The target was the HTH-type transcriptional repressor YtrA from Actinomycetota.

Target sequence: MAELGDWVRVDPHAARPLFDQLRTQIIAGIRDGQLTPGTRLPTVRELAGQINLAVNTVARAYRELEAAGILETRGRFGTFVARSDPADSAMATAAHTYVSTAKALGVGKGQAMRYVEAAFG

Starting nanobody (VHH), numbered sequentially along the chain: QVQLQESGGGLVQAGGSLRLSCVASGRPISSFNNVWFRQAPGKERKFVAAIYGGRTNYAESVKGRFTISRDNAKNTVHLQMNSLKPEDTAVYYCHSYEYRLGEDYWGKGTQVTVSS

Modelled complex:
Amino acid sequence: MAELGDWVRVDPHAARPLFDQLRTQIIAGIRDGQLTPGTRLPTVRELAGQINLAVNTVARAYRELEAAGILETRGRFGTFVARSDPADSAMATAAHTYVSTAKALGVGKGQAMRYVEAAFG
Amino acid sequence: QVQLQESGGGLVQAGGSLRLSCVASGRPISSFNNVWFRQAPGKERKFVAAIYGGRTNYAESVKGRFTISRDNAKNTVHLQMNSLKPEDTAVYYCHSYEYRLGEDYWGKGTQVTVSS
Repeated sequence: MAELGDWVRVDPHAARPLFDQLRTQIIAGIRDGQLTPGTRLPTVRELAGQINLAVNTVARAYRELEAAGILETRGRFGTFVARSDPADSAMATAAHTYVSTAKALGVGKGQAMRYVEAAFG
Repeated sequence: QVQLQESGGGLVQAGGSLRLSCVASGRPISSFNNVWFRQAPGKERKFVAAIYGGRTNYAESVKGRFTISRDNAKNTVHLQMNSLKPEDTAVYYCHSYEYRLGEDYWGKGTQVTVSS
């Protein structure tokens, strides 16, 4: 379980709302390696206690991050840093579409791979 | 630098439809998680719909009425809003998150007003 209280810094006197500061710092923590994909985050109440913020402030940040696919909820097992990279998903979708086209035209794997090689030049 | 520009808002009667668009510049939209949020006056910003990784998610209040989609060739995310209600009145914001850079981006918003 991550200990966000060790590196999250919020400023109640800044112009940006506290939930938005927290949301942005979680994103930064993922970028900087303090939170790795698959890491379990504290519950809303645990984090609120760690960083001395209102429960609703933390909940709002978590909701927005979950909505954007940055965090994912596994029911009663908690909230986790999402494992998916959209670029990887986009490439997998493109490959599936390509393979579906190849199958529809009777193109085998060997020839399908040669088309890909030729497209790279 | 990525910039997001929303369009398609306006005034519409209850029961009507609008189609919002969010055009991204700078980076391919397929490399982002894309989300629509909305904010009514005096209320906190709330999730509406998301599209990423071949999946879509919707807020319960809009399920069955709104559809999010992506046009990669035009680098645009759309929100088709049908059966509009006065409760849908808000500024709608486009949001994008780029996983590899750990960066997010927000548009300036487009107003949707649903009259009864």

All structures and binding outcomes described here were predicted by computation, and none was measured.

## Trial 1: Y97S

The substitution Y97S replaced a CDR3 tyrosine that lay against target I27 and I70. The variant was predicted to bind far worse than the starting design, which remained the running best. It could not be placed reliably on the target. Serine is small and polar, and probably left uncovered the hydrophobic surface that the ring had occupied.

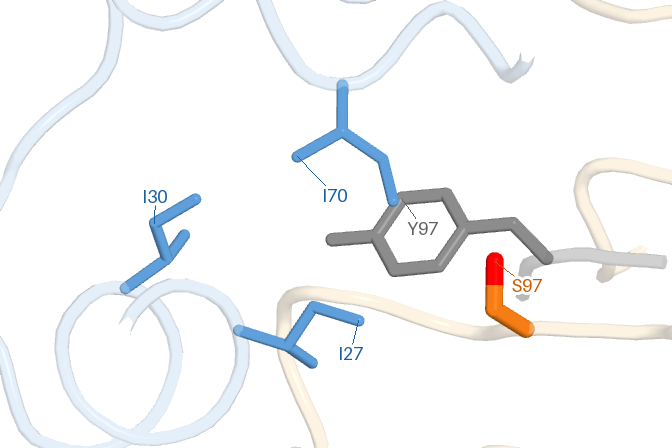
Y97S is shown with target I27, I30 and I70, with the old side chain in gray, the new one in orange and target residues in blue. Here and below, any dashes link polar atoms that lie close in one sampled model; some don't hold up in repeat predictions, and the text doesn't count them.

## Trial 2: S31A, Y99F and R100F

This trial combined S31A in CDR1 with Y99F and R100F in CDR3. Binder S31 had grazed target P86, Y99 had rested on target S84, D85 and P86, and R100 had touched D85. Predicted binding was about the same, and the starting design was kept. A31 made no consistent contact, while F99 met target R83 and S84 and F100 met target A92. The new contacts may have offset those lost.

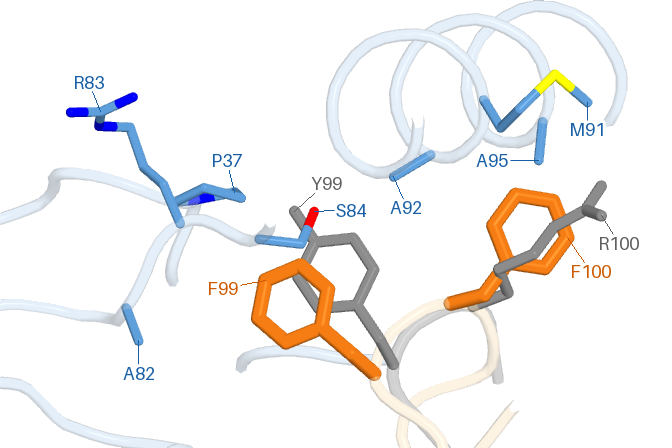
Y99F and R100F are shown near target R83, S84 and A92, with the old binder superimposed on the new pose.

## Trial 3: G102A

G102A added a methyl group to a CDR3 glycine that had only brushed target I27 and R31. The substitution was predicted to improve binding greatly, and the variant became the running best. A102 sat against target I30 and R31, and its backbone formed a hydrogen bond to R31, although binder N33 lost its side-on packing against target A68. The methyl group probably filled a small space beside this target helix, and alanine's lower flexibility may have helped hold the loop in position for the hydrogen bond.

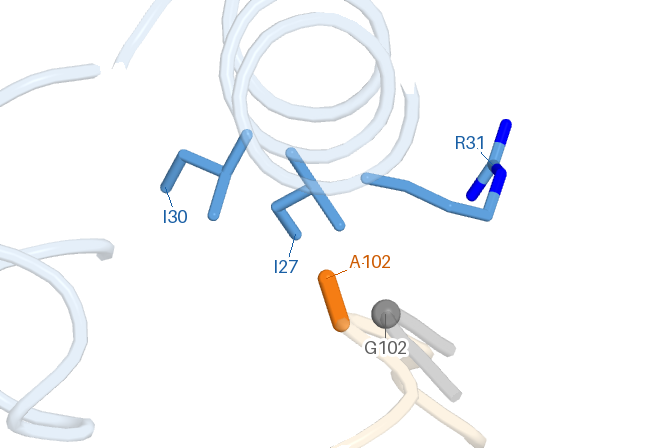
G102A is shown with target I27, I30 and R31.

## Trial 4: F32Y, Y99F and A102G

F32Y in CDR1 accompanied Y99F and A102G in CDR3. Binder F32 had no persistent target contact. Y99 lay along target R83 to P86 and hydrogen-bonded to the R83 backbone, while A102 engaged target I30 and R31. The combination was expected to be a much weaker binder than the running best and was discarded. Y32 barely reached target P86, F99 lost its hold on R83, and G102 gave up the I30 contact and the hydrogen bond to R31. Given trial 3, the return to glycine was the likeliest cause, though the other substitutions may have contributed.

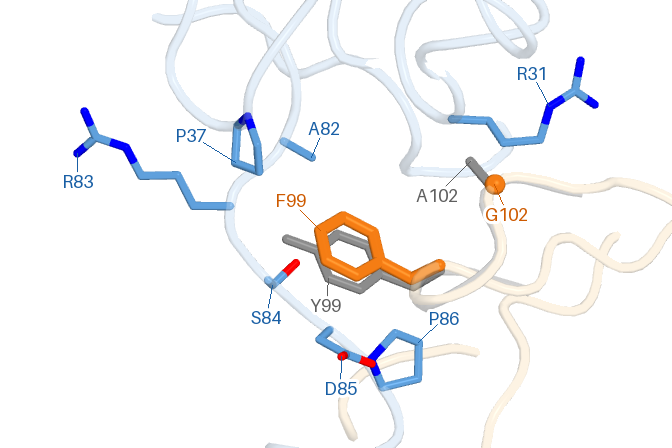
Y99F and A102G are shown with target R31 and the stretch from A82 to P86.

## Trial 5: R100L

R100L removed a CDR3 arginine that, in the running best, touched target D85 and formed salt bridges with D85 and D88. The calculation disfavored the substitution, and it was not kept. L100 contacted target A92 instead, and neighboring binder Y99 lost its contacts with target D85 and P86. Leucine cannot pair with the aspartates, but the disturbance of Y99 may have mattered as much as the missing charge.

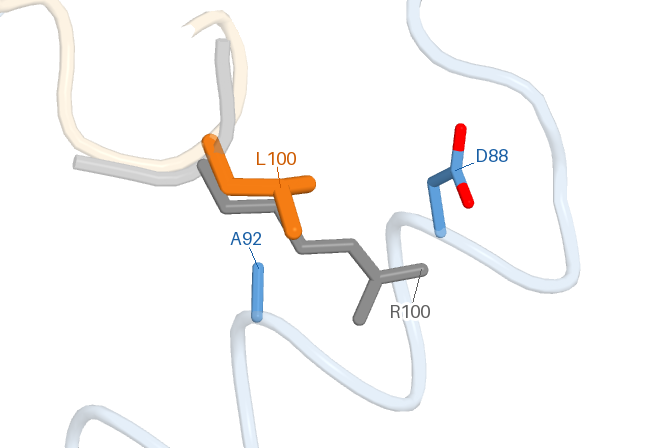
R100L is shown with target D88 and A92, with the old binder superimposed on the new pose.

## Trial 6: S30P, S31R and E103Y

S30P and S31R changed CDR1 serines at the edge of target P86, while E103Y replaced a CDR3 glutamate that formed a salt bridge with target R31. The variant was predicted to bind far worse, leaving the running best unchanged. No dependable model of the complex emerged. Loss of the charge pair, a proline constraint on CDR1 and the bulk of the new arginine were all plausible causes that this trial could not separate.

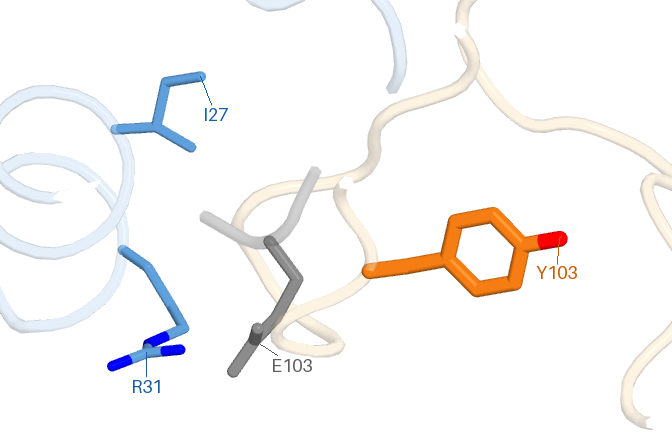
E103Y is shown with target I27 and R31.

## Trial 7: R100Y

R100Y placed tyrosine at the CDR3 position where arginine paired with target D85 and D88. The calculation showed essentially no change in binding, and arginine was retained. Y100 made only a glancing contact with target A87. The salt bridges therefore appeared dispensable, perhaps because they were exposed to water. Unlike leucine, tyrosine left the contacts of binder Y99 in place, which may explain the different outcomes.

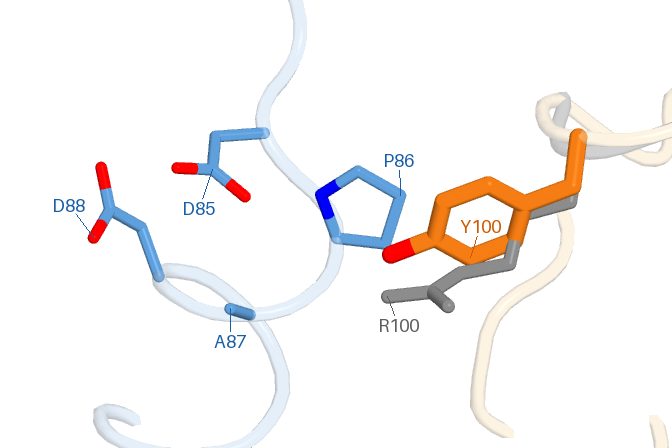
R100Y is shown with target D85, P86, A87 and D88.

## Trial 8: D104E

D104E lengthened a CDR3 acidic residue that formed a salt bridge with target R23 and touched target I27. The variant was expected to be a stronger binder and became the running best. E104 kept the same partners. Elsewhere, binder Y52 gained contact with target P86, and binder Y99 no longer packed against target R83. The extra methylene may have let the carboxylate meet R23 with better geometry, but the contacts alone did not explain the gain.

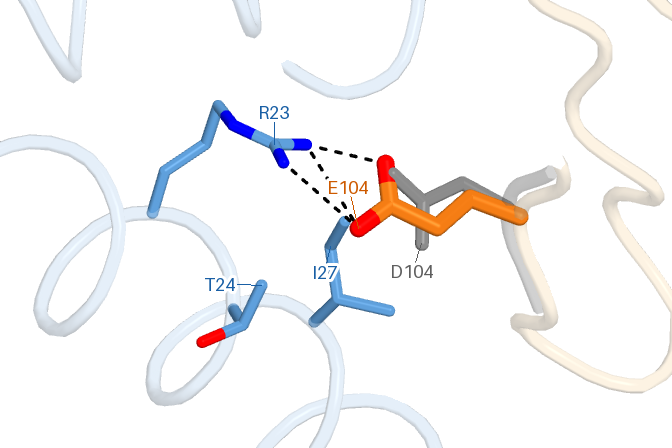
D104E is shown with target R23, T24 and I27.

## Trial 9: V35F, H95W and E104S

V35F in CDR1 was combined with H95W and E104S in CDR3. Binder V35 rested on target A68, H95 lightly touched target R23 and A68, and E104 engaged R23 and I27. Together the substitutions were predicted to impair binding severely, and none was carried forward. The variant's position on the target was uncertain. The larger rings may have crowded the helix surface around A68, and serine could not maintain the salt bridge to R23.

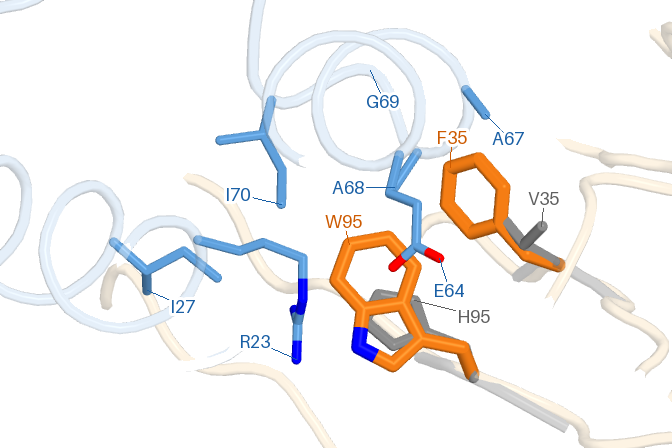
V35F and H95W are shown near target R23, A68 and I70, with the variant superimposed on the earlier design's pose.

## Trial 10: Y52E

Y52E replaced a CDR2 tyrosine that contacted target A68, G69 and P86 and hydrogen-bonded to the G69 backbone. This variant was predicted to bind far worse than the running best and was set aside. The modelling found no convincing bound arrangement. The end of this target helix exposes backbone carbonyl oxygens, and a carboxylate, which is negatively charged and cannot donate a hydrogen bond, was probably a poor partner for them.

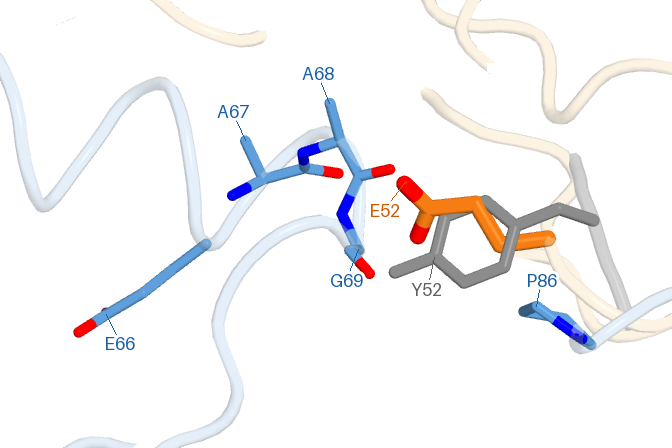
Y52E is shown near target A67, A68, G69 and P86, with the variant superimposed on the earlier design's pose.

## Trial 11: N33P, L101K and E104A

N33P in CDR1 was tested with L101K and E104A in CDR3. Binder N33 hydrogen-bonded to the backbone of target A68, L101 skimmed target R31, and E104 paired with target R23 while touching I27. The calculation strongly disfavored the combination, so the running best stood. No reliable complex was obtained. Proline removed a hydrogen-bond donor, lysine brought positive charge near R31, and alanine eliminated the partner of R23; any of these could have contributed.

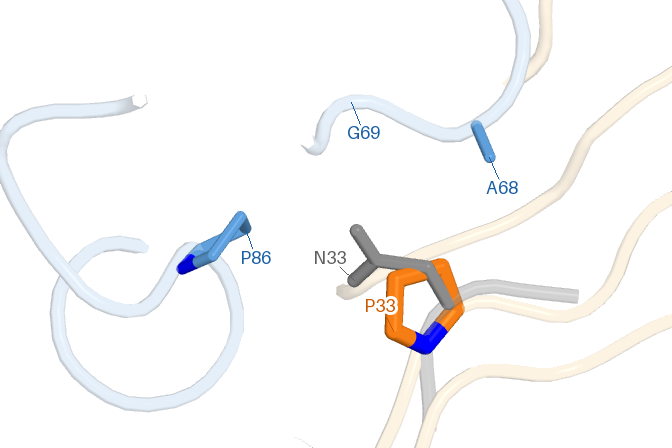
N33P is shown near target A68, G69 and P86, with the variant superimposed on the earlier design's pose.

## Trial 12: S30V, F32L and Y52N

S30V and F32L in CDR1 were combined with Y52N in CDR2. Binder S30 had grazed target A87, F32 had no lasting contact, and Y52 had covered target A68, G69 and P86, with a hydrogen bond to the G69 backbone. The variant was predicted to bind better, and all three substitutions entered the running best.

V30 contacted target A90, L32 brushed target P86, and N52 hydrogen-bonded to the backbone of target A67. Binder Y99 shifted its contacts from target A82 toward R83, binder E103 gained a salt bridge with target R31, and framework W106 lost contact with target R23. Valine plausibly suited the small nonpolar surface at A90, and the neutral amide of asparagine could donate a hydrogen bond where glutamate could not. No single substitution could be credited with the gain.

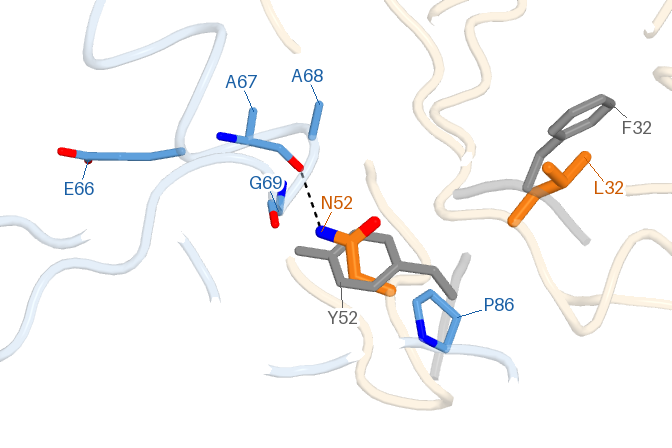
Y52N and F32L are shown with target E66 to G69 and P86.

## Trial 13: L32I

L32I exchanged a CDR1 leucine, in marginal contact with target P86, for its isomer. The variant was expected to be a weaker binder, and leucine was kept. I32 still barely reached P86, but binder V30 lost target A90 and binder N52 lost its hydrogen bond to target A67. Framework F37 moved from target E64 to A67, while binder E44 and Y99 gained polar contacts with target R63 and G69, respectively. Branching closer to the backbone may have reshaped CDR1 and shifted the wider interface.

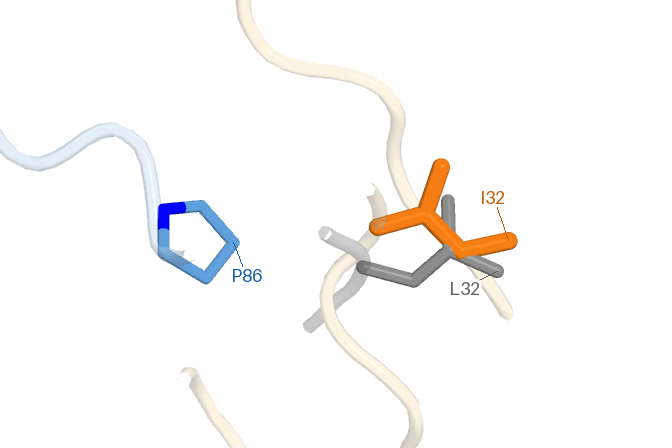
L32I is shown with target P86.

## Trial 14: G53F, Y99L and R100K

G53F in CDR2 accompanied Y99L and R100K in CDR3. Binder G53 lay just within reach of target P86, Y99 spanned target R83 to P86 with a hydrogen bond to the R83 backbone, and R100 paired with target D85 and D88. The substitutions were predicted to impair binding and were dropped. F53 and L99 each contacted target S84, and K100 found no steady partner. The contact of binder V30 with target A90 and the salt bridge from binder E103 to target R31 also disappeared. Since trial 7 had tolerated loss of the arginine's salt bridges, reduced coverage at position 99 was a plausible, though unisolated, cause.

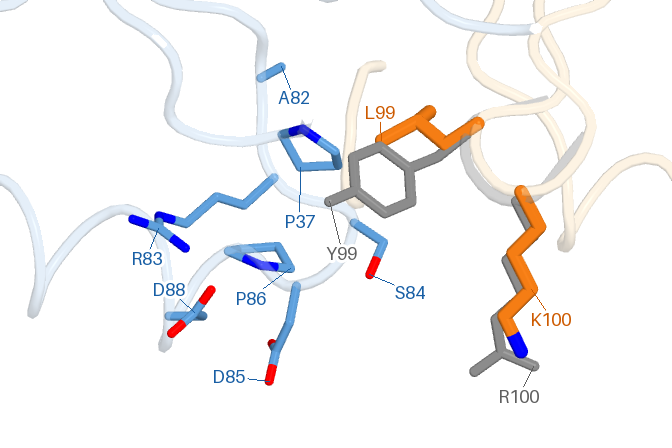
Y99L and R100K are shown with target A82 to P86 and D88.

## Trial 15: Y97V

Y97V put a small hydrophobic residue in place of the CDR3 tyrosine, which in the running best contacted target I70. The variant was predicted to bind worse and was not adopted. V97 still touched I70. Binder N33 gained contact with target P86 and binder Y99 hydrogen-bonded to the target A82 backbone, but binder E103 lost its salt bridge with target R31. Valine probably filled too little of the space to support the CDR3 loop as the ring had.

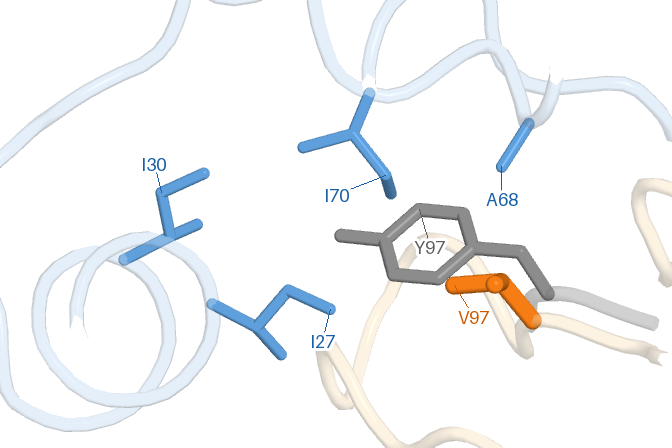
Y97V is shown with target I27, I30, A68 and I70.

## Trial 16: N52G, Y99L and E103D

This trial joined N52G in CDR2 with Y99L and E103D in CDR3. Binder N52 hydrogen-bonded to the backbone of target A67, Y99 covered target R83 to P86 and bonded to the R83 backbone, and E103 paired with target R31. The variant was expected to be a far weaker binder, and the running best was retained. It had no well-defined placement on the target. Removing hydrogen-bonding side chains from both loops while shortening the acid may have weakened several anchors at once.

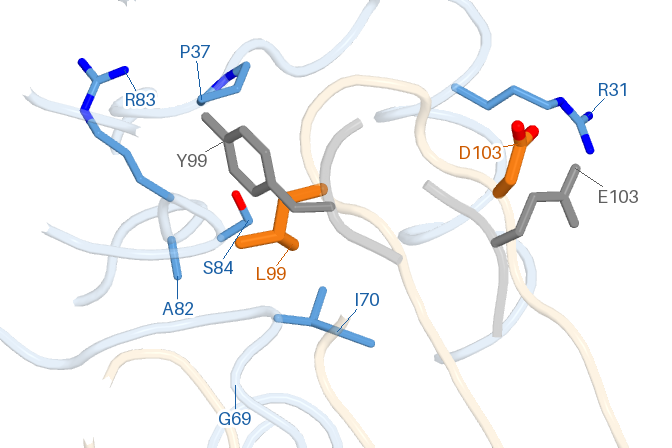
Y99L and E103D are shown with target R31, I70 and A82 to S84.

## Trial 17: N33L, V35S and E103D

N33L and V35S in CDR1 were combined with E103D in CDR3. Binder N33 hydrogen-bonded to the backbone of target A68, V35 lay against A68, and E103 formed a salt bridge with target R31. The calculation disfavored this set, and it was not carried forward.

L33 touched target G69 and P86 but lacked the hydrogen bond, S35 scarcely reached A68, and D103 preserved the salt bridge. Binder N52 lost its bond to target A67, although binder Y97 gained contact with target I27 and binder Y99 bonded to the target A82 backbone. The losses clustered at A67 and A68, suggesting that a looser grip on this helix end outweighed the gains.

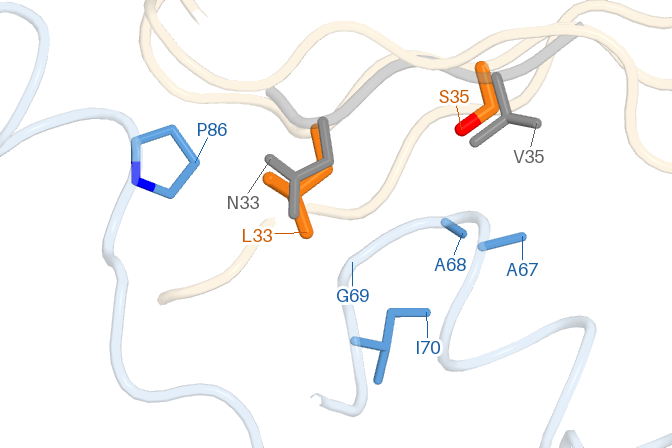
N33L and V35S are shown with target A67 to I70 and P86.

## Trial 18: Y97L

Y97L substituted leucine for the CDR3 tyrosine next to target I70. It was predicted to impair binding greatly, so tyrosine stayed. L97 contacted both target I27 and I70, and binder N33 and Y99 gained the same contacts as in trial 15. However, target R31 lost both the backbone hydrogen bond from binder A102 and the salt bridge from binder E103. Taken with the serine and valine variants, this suggested that hydrophobicity alone was insufficient, and that tyrosine's size and flat shape helped position CDR3 against R31.

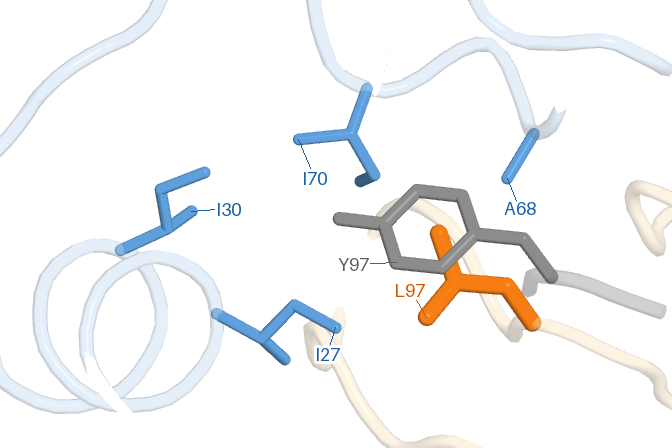
Y97L is shown with target I27, I30, A68 and I70.

## Trial 19: G53P

G53P introduced proline at a CDR2 glycine that made only faint contact with target P86. Predicted binding was essentially unchanged, and the running best kept its glycine. P53 rested against target P86 and S89, while binder N33 lost its hydrogen bond to the target A68 backbone. The added packing and the lost bond may have roughly cancelled.

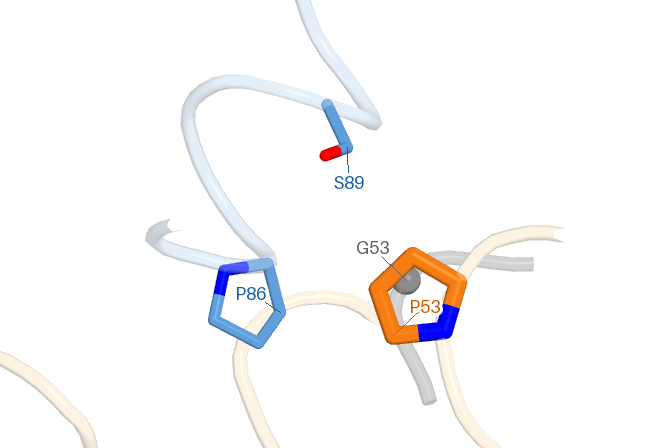
G53P is shown with target P86 and S89.

## The best design and the target's preferences

The best design overall came from trial 12 and carried S30V, F32L, Y52N, G102A and D104E. It was predicted to bind far better than the starting nanobody, and its interface was modelled with confidence.

Final sequence: QVQLQESGGGLVQAGGSLRLSCVASGRPIVSLNNVWFRQAPGKERKFVAAINGGRTNYAESVKGRFTISRDNAKNTVHLQMNSLKPEDTAVYYCHSYEYRLAEEYWGKGTQVTVSS

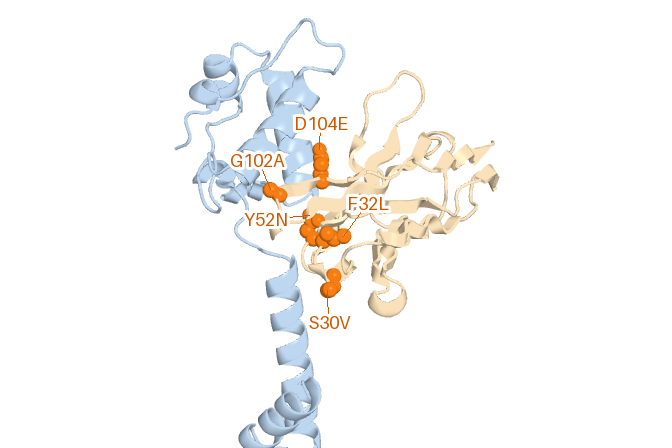
The final complex is shown with the target in pale blue, the binder in pale orange and the side chains that differ from the start as orange spheres.

The predictions favored a CDR3 fitted closely to the target helix bearing R23, I27, I30 and R31. Alanine at binder position 102 gave the clearest single gain, with its methyl group against the helix and its backbone bonded to R31. Acidic residues at binder positions 103 and 104 complemented target R31 and R23, and glutamate was preferred to aspartate at 104. Beside target I70, binder position 97 favored tyrosine over every replacement tried.

Around target A67 to G69, the favored design used neutral hydrogen-bond donors, binder N33 and N52, with the compact V35 against A68. Binder Y99 covered target R83 to P86, and V30 reached target A90. Binder position 100 accepted arginine or tyrosine, and position 53 glycine or proline. The framework also contributed, although it was never varied: binder F37 and F47 lay against target E64 and A67, E44 paired with target R60, and R45 paired with target D20 and E64 despite lying near the like-charged R23.

The calculations argued against glycine at binder position 102, serine or aliphatic residues at 97, glutamate at 52, leucine at 100 and isoleucine at 32. Bulky rings at 35 and 95, leucine at 99, and loss of the donor at 33 or the acids at 103 and 104 appeared only in disfavored combinations, so the evidence against each was less direct. Overall, the predictions favored modest changes that refined the fit while preserving the hydrogen bonds and charge pairs along the target helices bearing R31 and A68.